The target was a cupin domain-containing protein from Candidatus Woesearchaeota archaeon.

Target sequence: MKKLSLSELNFEERYTYVKNIPFDEKDLNCKGSKFQIVKFKPQTNIKPHYHKKTNEIFYILKGNGAIILNNIKFRCKPDDFFLCEPNDVHEFVNDTNEEFVILIFKTNEEEGDMYWV

Starting antibody Fv, numbered sequentially along each chain: VH: DVQLQESGPSLVKPSQTLSLTCSVTGDPSKVKIWSWIRKFPGNRLEYMGFVDDDGRIEYNPSLKSRISITRDTSKNQYYLDLNSVTTEDTATYYCANLFKDYWGQGTLVTVSA VL: DIVLTQSPATLSVTPGNSVSLSCRASQSIMTELHWYQQKSHESPRLLIKYASTLMSGIPSRFSGSGSGTDFTLSINSVETEDFGMYFCQQSKTALVTFGGGTKLEIK

Here is the predicted structure of the unmutated complex.
């Protein structure tokens, strides 16, 4: 059994966002699974991309950024959540002055399963 | 700790592909972003692009049609390919992790007929 | 693209004097500005991150300030070991960029 709080996490810098992976496939005893937290900095975005095998759940913890999913723009609010399936093209945009914080749960992840549009 | 080392040819002819390897030794789990940077003879630095541990890639738009950055995690190696080089691609090439301040020693590549 | 403009291009100083190096961004980058030093025949070295946070092992005569678009690297009482190139770098966008550099040389 493991218990963590957001305040305890040391986030890894990725320039436009920071990330921590509290639980990975070893913790979850499930190959290709990952439980991660991403914080997008104010006025930042991530280019559109898709996966051929990976499923992702996005759960909005904080902020009012946008997710563009298959060319449809969704303005987010806390407690919104999304299922991003294989081949779904997705893009994250934080066009606000506050953090945009997302919990991301992945399944069926394989190395190199990232495709640019 | 982490050590980065560039390897590849020191001389490339115009119109050919420049191919470099970055080898990561020590504790490779501490590096999550692998960047390529070059320094031109006039001391100008140019960020070329990166790949990260999620497979995300960003390229400098000025190089987008010519550049490829790839990785082989089984070998802890990261690769730069720059196609269709000209003499203006003569520079010292670095692999680096900017956030952790890890840099290779750099390798001078001269593009000359 | 975010353009970083460093000035002056070359700064000549007598050891013991103080200097300031300027970096201007083409749009607000908040505090996402970092300073590097590169001496001859060496790789770059990170001096200051996030505009004002001094890296461990860097002498306290180095300091940084600014936010938004205007940033300054200050060196109090320049020492002979400080001569070389200085670059600013932004991390506000996914594609980071470097400034053109300032050469600090002996007067």
């Amino acid at each position: 059994m493991k218990k963590l709080s957001l305040s305890e996490l040391n986030f890894e810098e990725r320039y436009t966002y920071v990330k921590n992976i509290p639980f990975d496939e070893k913790d979850l005893n499930c190959k290709g699974s990952k439980f991660q937290i991403v914080k997008f900095k104010p006025q930042t975005n991530i280019k559109p991309h898709y996966h051929k095998k990976t499923n992702e759940i996005f759960y909005i913890l904080k902020g009012n950024g946008a997710i563009i999913l298959n060319n449809i723009k969704f303005r987010c609010k806390p407690d919104d959540f999304f299922l991003c399936e294989p081949n779904d093209v997705h893009e994250f945009v934080n066009d606000t002055n506050e953090e945009f914080v997302i919990l991301i749960f992945k399944t069926n992840e394989e190395e190199g399963d990232m495709y640019w549009v | 700790d982490v050590q980065l080392q560039e390897s590849g040819p020191s001389l490339v002819k115009p119109s050919q592909t420049l191919s470099l390897t970055c080898s990561v030794t020590g504790d490779p789990s501490k590096v999550k972003i692998w960047s390529w940077i070059r320094k031109f003879p006039g001391n100008r630095l140019e960020y070329m692009g990166f790949v990260d541990d999620d497979g995300r890639i960003e390229y400098n738009p000025s190089l987008k049609s010519r550049i490829s950055i790839t990785r082989d995690t089984s070998k802890n190696q990261y690769y730069l390919d720059l196609n269709s080089v000209t003499t203006e691609d003569t520079a010292t090439y670095y692999c680096a992790n900017l956030f952790k301040d890890y840099w290779g020693q750099g390798t001078l590549v001269t593009v000359s007929a | 693209d975010i353009v970083l403009t460093q000035s002056p291009a070359t700064l000549s100083v007598t050891p013991g004097n103080s200097v300031s190096l300027s970096c201007r961004a083409s749009q607000s980058i908040m505090t996402e500005l970092h300073w590097y030093q590169q001496k001859s025949h060496e790789s770059p070295r990170l001096l200051i991150k996030y505009a004002s946070t001094l890296m461990s092992g860097i002498p306290s005569r180095f300091s940084g300030s600014g936010s938004g678009t205007d940033f300054t690297l200050s060196i109090n009482s320049v020492e002979t070991e400080d001569f070389g190139m200085y670059f600013c770098q932004q991390s506000k966008t996914a594609l980071v960029t470097f400034g053109g550099g300032t050469k600090l040389e002996i007067k």

All structures and effects described here came from computation, not from experiment.

## Trial 1: F99G

For the heavy-chain F99G variant, predicted binding was weaker than the starting template's. Phe99, in CDR-H3, had rested against target Glu13. Glycine, lacking a side chain, made no lasting contact, which probably explained the drop.

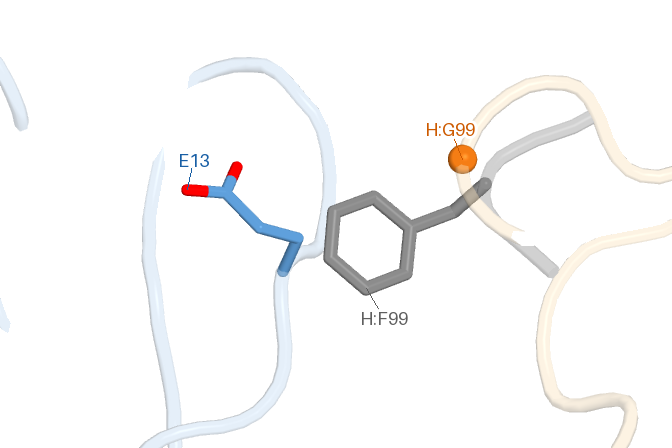
Heavy-chain F99G beside target Glu13, with the old side chain gray, the new orange and target residues blue. Throughout, dashed lines are the polar contacts of just the one model drawn; some don't hold up in repeat predictions, and the text doesn't count them.

## Trial 2: F99H and L95H

Our model estimated that heavy-chain F99H with light-chain L95H boosted binding, and the pair entered the template. His99 kept a ring against target Glu13, perhaps a more suitably polar one, while neither residue at light-chain 95 steadily touched the target. Heavy-chain Tyr47 and Asp52 gained packing on target Tyr15 and Arg14, respectively. Neither change could be credited alone.

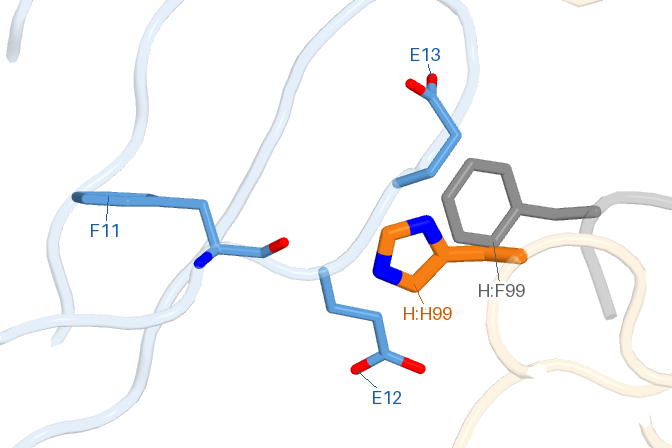
Heavy-chain F99H with target Phe11, Glu12 and Glu13.

## Trial 3: F50Y and D54E

Our model suggested that heavy-chain F50Y and D54E, both in CDR-H2, hindered recognition. Tyr50 met target Tyr15 as phenylalanine had. Glu54 kept salt bridges to target Lys19 and Lys106 and hydrogen-bonded to Tyr17, but lost those to Arg14 and Lys34. The shorter aspartate may have fitted this basic patch better.

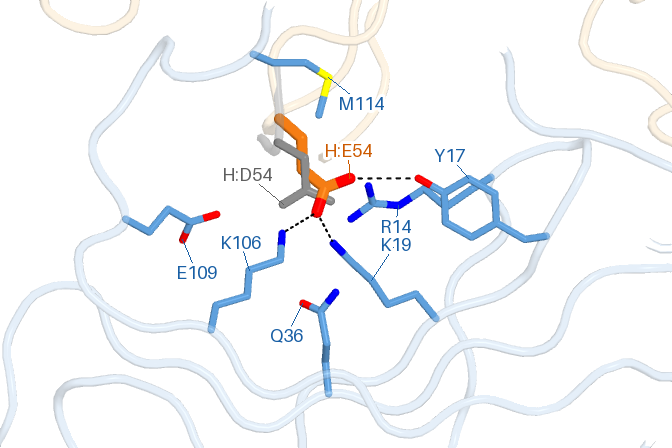
Heavy-chain D54E with target residues including Arg14, Tyr17, Lys19 and Lys106.

## Trial 4: I33Q

The heavy-chain I33Q variant was predicted to lose much of its affinity. Ile33, in CDR-H1, had lain against target Tyr15, and a polar amide was probably a poor substitute beside that ring. The variant could not be placed reliably, leaving its contacts unknown.

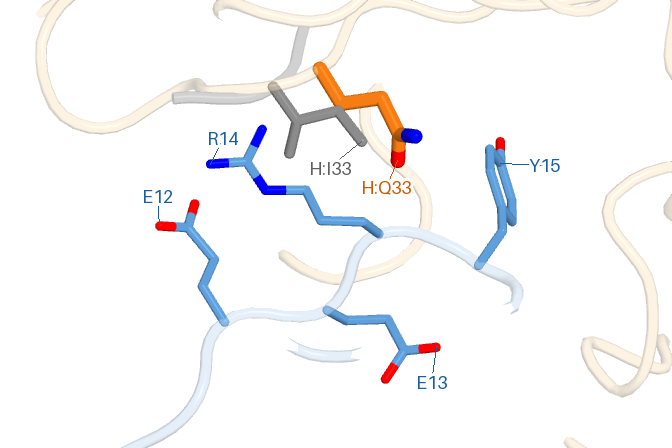
Heavy-chain I33Q with target Glu12, Glu13, Arg14 and Tyr15.

## Trial 5: R56Q and I57F

Against the template, heavy-chain R56Q with I57F was computed to be strongly negative for binding. Arg56 had hydrogen-bonded to target Thr16 and the Arg14 backbone while leaning on Trp116, which Ile57 only grazed. No dependable pose emerged, but losing arginine's reach and multiple hydrogen-bond donors was a plausible cause.

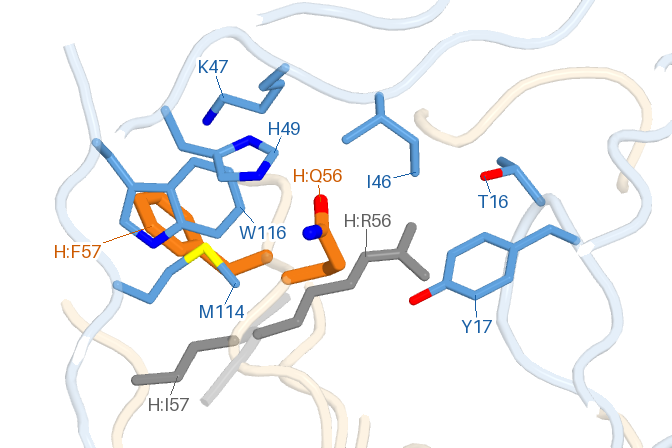
Heavy-chain R56Q and I57F with target residues including Thr16 and Trp116.

## Trial 6: S91K

For light-chain S91K, the model expected binding to fall. Ser91, in CDR-L3, had hydrogen-bonded to target Glu13 and Lys41 and nestled against Glu13 and Tyr15. Lysine retained only the Tyr15 contact. It was probably too long for this spot, and shared Lys41's charge.

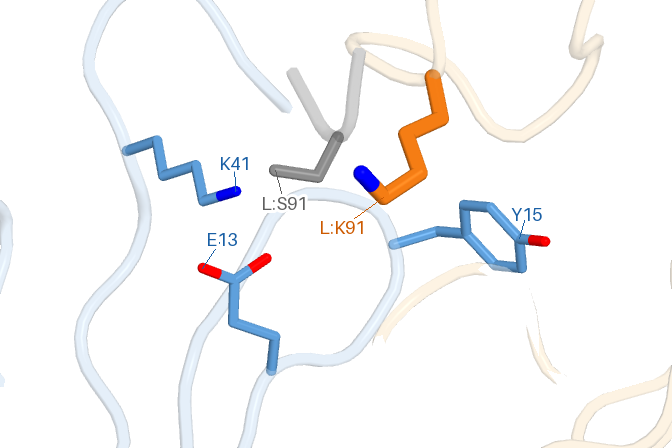
Light-chain S91K with target Glu13, Tyr15 and Lys41.

## Trial 7: I57N and Y50N

With heavy-chain I57N and light-chain Y50N, expected binding was weaker than the template's. Heavy-chain 57 still only brushed target Trp116. In CDR-L2, Tyr50's hydrogen bond to target Glu13 disappeared, presumably because asparagine could not reach, although this change was not tested alone.

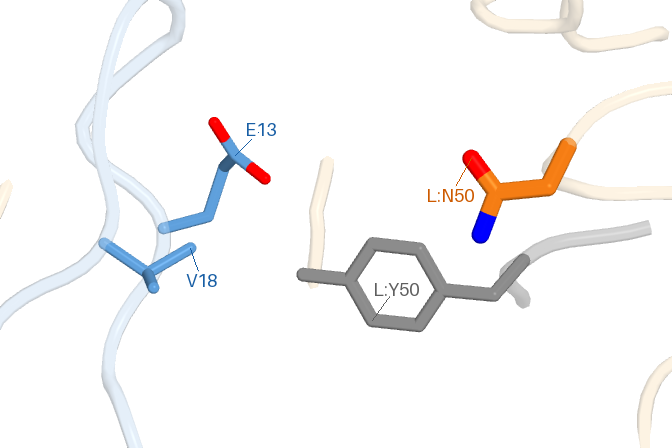
Light-chain Y50N with target Glu13 and Val18.

## Trial 8: M30F

Our model estimated that light-chain M30F strengthened binding, and it joined the template. Both side chains at this CDR-L1 position contacted target Pro42, but a flat aromatic ring may have suited the proline better than flexible methionine. Light-chain Lys92 also gained packing on target Gln43 and Thr44.

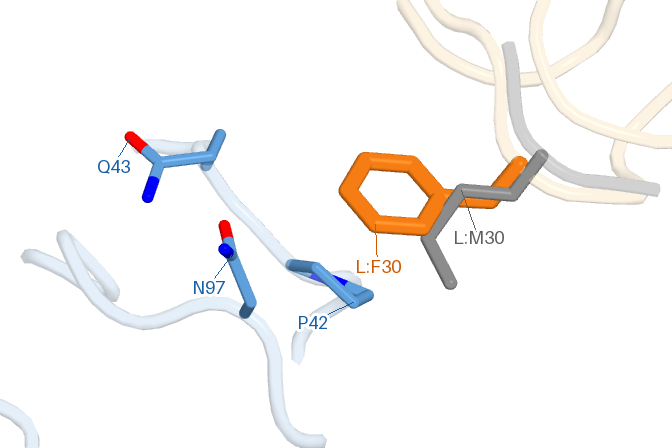
Light-chain M30F with target Pro42, Gln43 and Asn97.

## Trial 9: F30Y and S91Q

Our model suggested that light-chain F30Y and S91Q greatly hindered recognition. Tyr30 stayed on target Pro42 and added a hydrogen bond to Asn97. Gln91, like lysine earlier, kept target Tyr15 but lost serine's bonds to Glu13 and Lys41, hinting again that this position needed a small side chain.

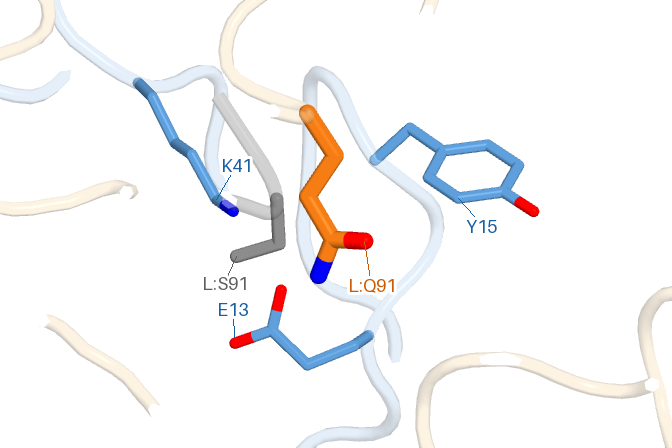
Light-chain S91Q with target Glu13, Tyr15 and Lys41.

## Trial 10: D54N and R56N

The heavy-chain D54N and R56N variant was predicted to lose affinity heavily, and its placement was uncertain. Asp54 had formed salt bridges with target Arg14, Lys19 and Lys106, which neutral asparagine could not do. Asn56 was probably too short to replace arginine's contacts with target Arg14 through Thr16 and Trp116.

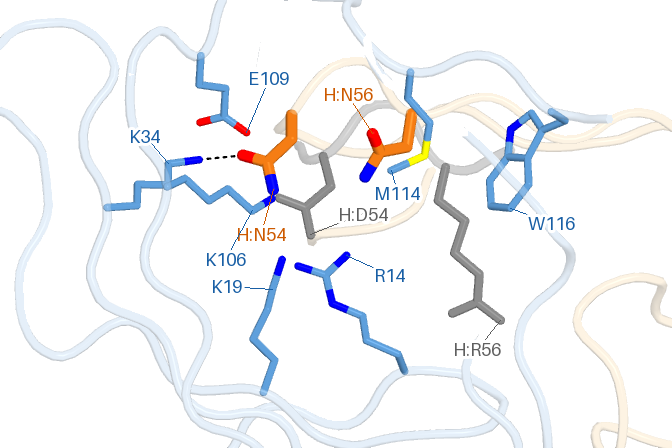
Heavy-chain D54N and R56N with target residues including Arg14, Lys19, Lys106 and Trp116.

## Trial 11: F50N and R56N

The computed outcome of heavy-chain F50N with R56N was sharply negative for binding. Asn50 hardly reached target Tyr15, where phenylalanine had packed. Asn56 settled on target Met114, giving up arginine's hydrogen bonds and its Trp116 contact. New backbone hydrogen bonds to target Gly112 and Trp116 apparently did not compensate.

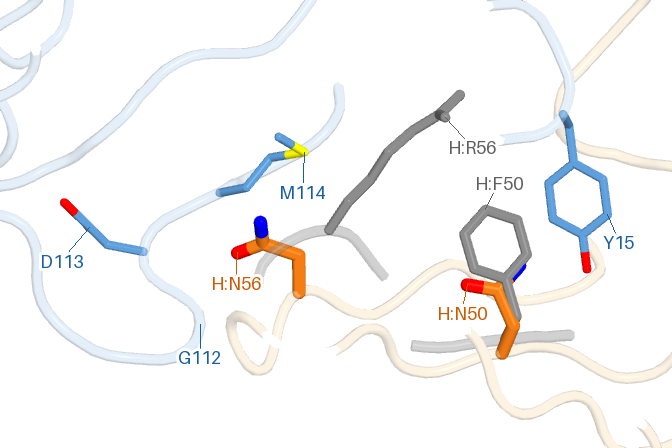
Heavy-chain R56N and F50N with target Tyr15, Gly112, Asp113 and Met114, the old binder overlaid on the new pose.

## Trial 12: D52E and A94T

For heavy-chain D52E with light-chain A94T, the model expected binding to fall steeply. Glu52 touched target Arg14 and hydrogen-bonded to Tyr17, but lost aspartate's salt bridge to Arg14. Heavy-chain Asp54 and Arg56 also lost their bonds to that arginine, suggesting the extra length disturbed the network. Light-chain 94 remained marginal beside target Tyr15 and Thr16.

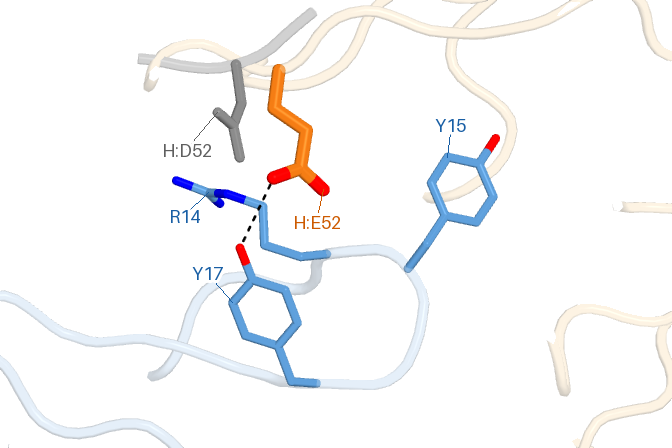
Heavy-chain D52E with target Arg14, Tyr15 and Tyr17.

## Trial 13: I33Q

For heavy-chain I33Q on the updated template, predicted binding was far weaker. Isoleucine had packed against target Arg14 and Tyr15, whereas glutamine only skimmed Arg14. Together with trial 4, this suggested a preference for a nonpolar side chain here.

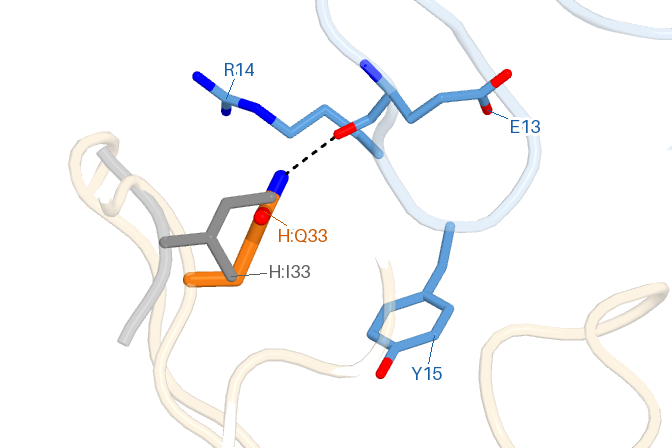
Heavy-chain I33Q with target Glu13, Arg14 and Tyr15.

## Trial 14: I33V and K92L

Our model estimated that heavy-chain I33V with light-chain K92L improved binding, and both passed into the template. Val33 touched target Glu13, Arg14 and Tyr15 only lightly but, unlike glutamine, remained nonpolar and β-branched. Leu92 gave up lysine's hydrogen bonds to the target Pro42 and Gln43 backbone, packed against Lys41 and Thr44, and formed a backbone-to-backbone hydrogen bond with Thr16. Removing a positive charge beside Lys41 may have helped.

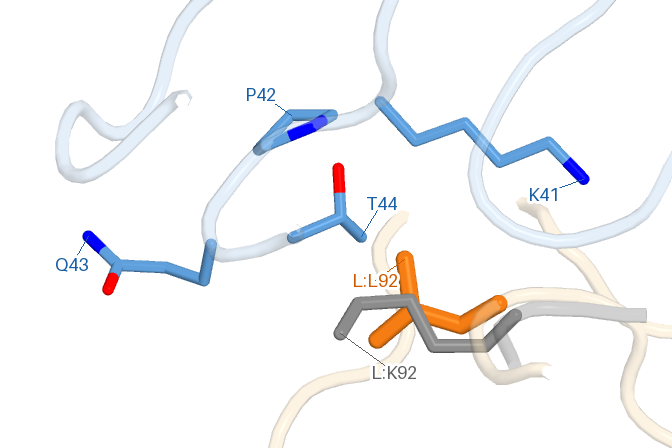
Light-chain K92L with target Lys41, Pro42, Gln43 and Thr44.

## Trial 15: F50Y and L92K

Our model suggested that heavy-chain F50Y with light-chain L92K severely hindered recognition. Lys92 regained its bonds to the target Pro42 and Gln43 backbone but lost leucine's packing and the Thr16 bond. Tyr50 still met target Tyr15, so its contacts revealed no defect, although both trials containing it fared worse.

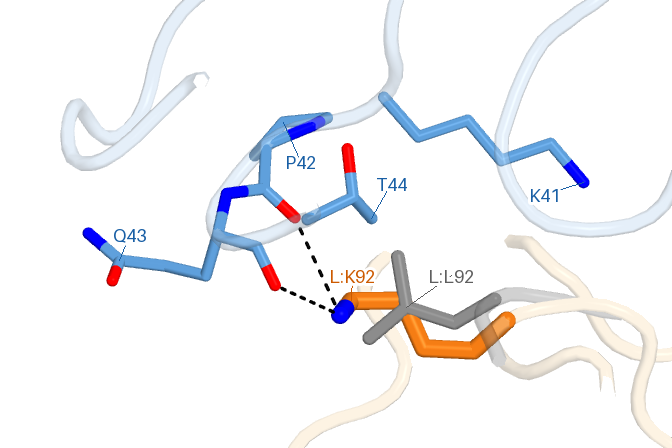
Light-chain L92K with target Lys41, Pro42, Gln43 and Thr44.

## Final design and target preferences

The best design came from trial 14 and carried heavy-chain I33V and F99H with light-chain M30F, K92L and L95H. It was predicted to bind far better than the start, with a confidently modelled interface.

Final sequence: VH: DVQLQESGPSLVKPSQTLSLTCSVTGDPSKVKVWSWIRKFPGNRLEYMGFVDDDGRIEYNPSLKSRISITRDTSKNQYYLDLNSVTTEDTATYYCANLHKDYWGQGTLVTVSA VL: DIVLTQSPATLSVTPGNSVSLSCRASQSIFTELHWYQQKSHESPRLLIKYASTLMSGIPSRFSGSGSGTDFTLSINSVETEDFGMYFCQQSLTAHVTFGGGTKLEIK

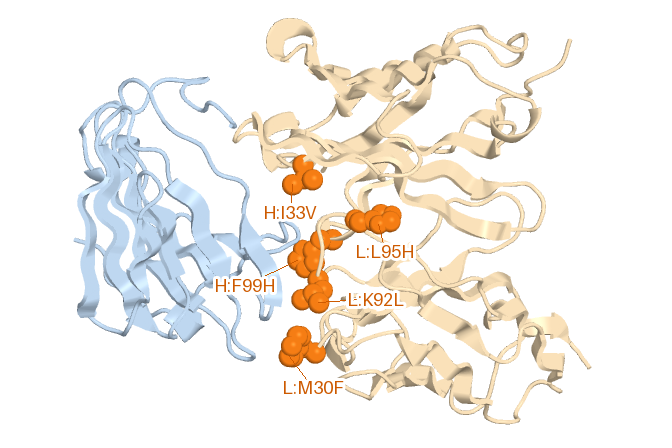
The final complex, with the target pale blue, the binder pale orange and side chains differing from the start as orange spheres.

The predictions favored a binder built around the target's Glu13 to Thr16 loop. On the heavy chain, that meant short acidic side chains at 52 to 54 facing target Arg14 and Lys19, and Arg56 spanning the loop and Trp116. Phenylalanine at 50 and a branched nonpolar residue at 33 suited target Tyr15, while a ring at 99 covered Glu13.

On the light chain, they favored Tyr50 reaching target Glu13, a small serine at 91 beside Glu13 and Lys41, phenylalanine at 30 on Pro42, and leucine at 92 against Lys41 and Thr44.

They disfavored glutamine at heavy-chain 33, glycine at heavy-chain 99 and long side chains at light-chain 91. Lengthening heavy-chain Asp52 or Asp54 and shortening Arg56 also fared poorly, though only ever alongside another change. New hydrogen bonds did not rescue variants that broke the existing network around the loop.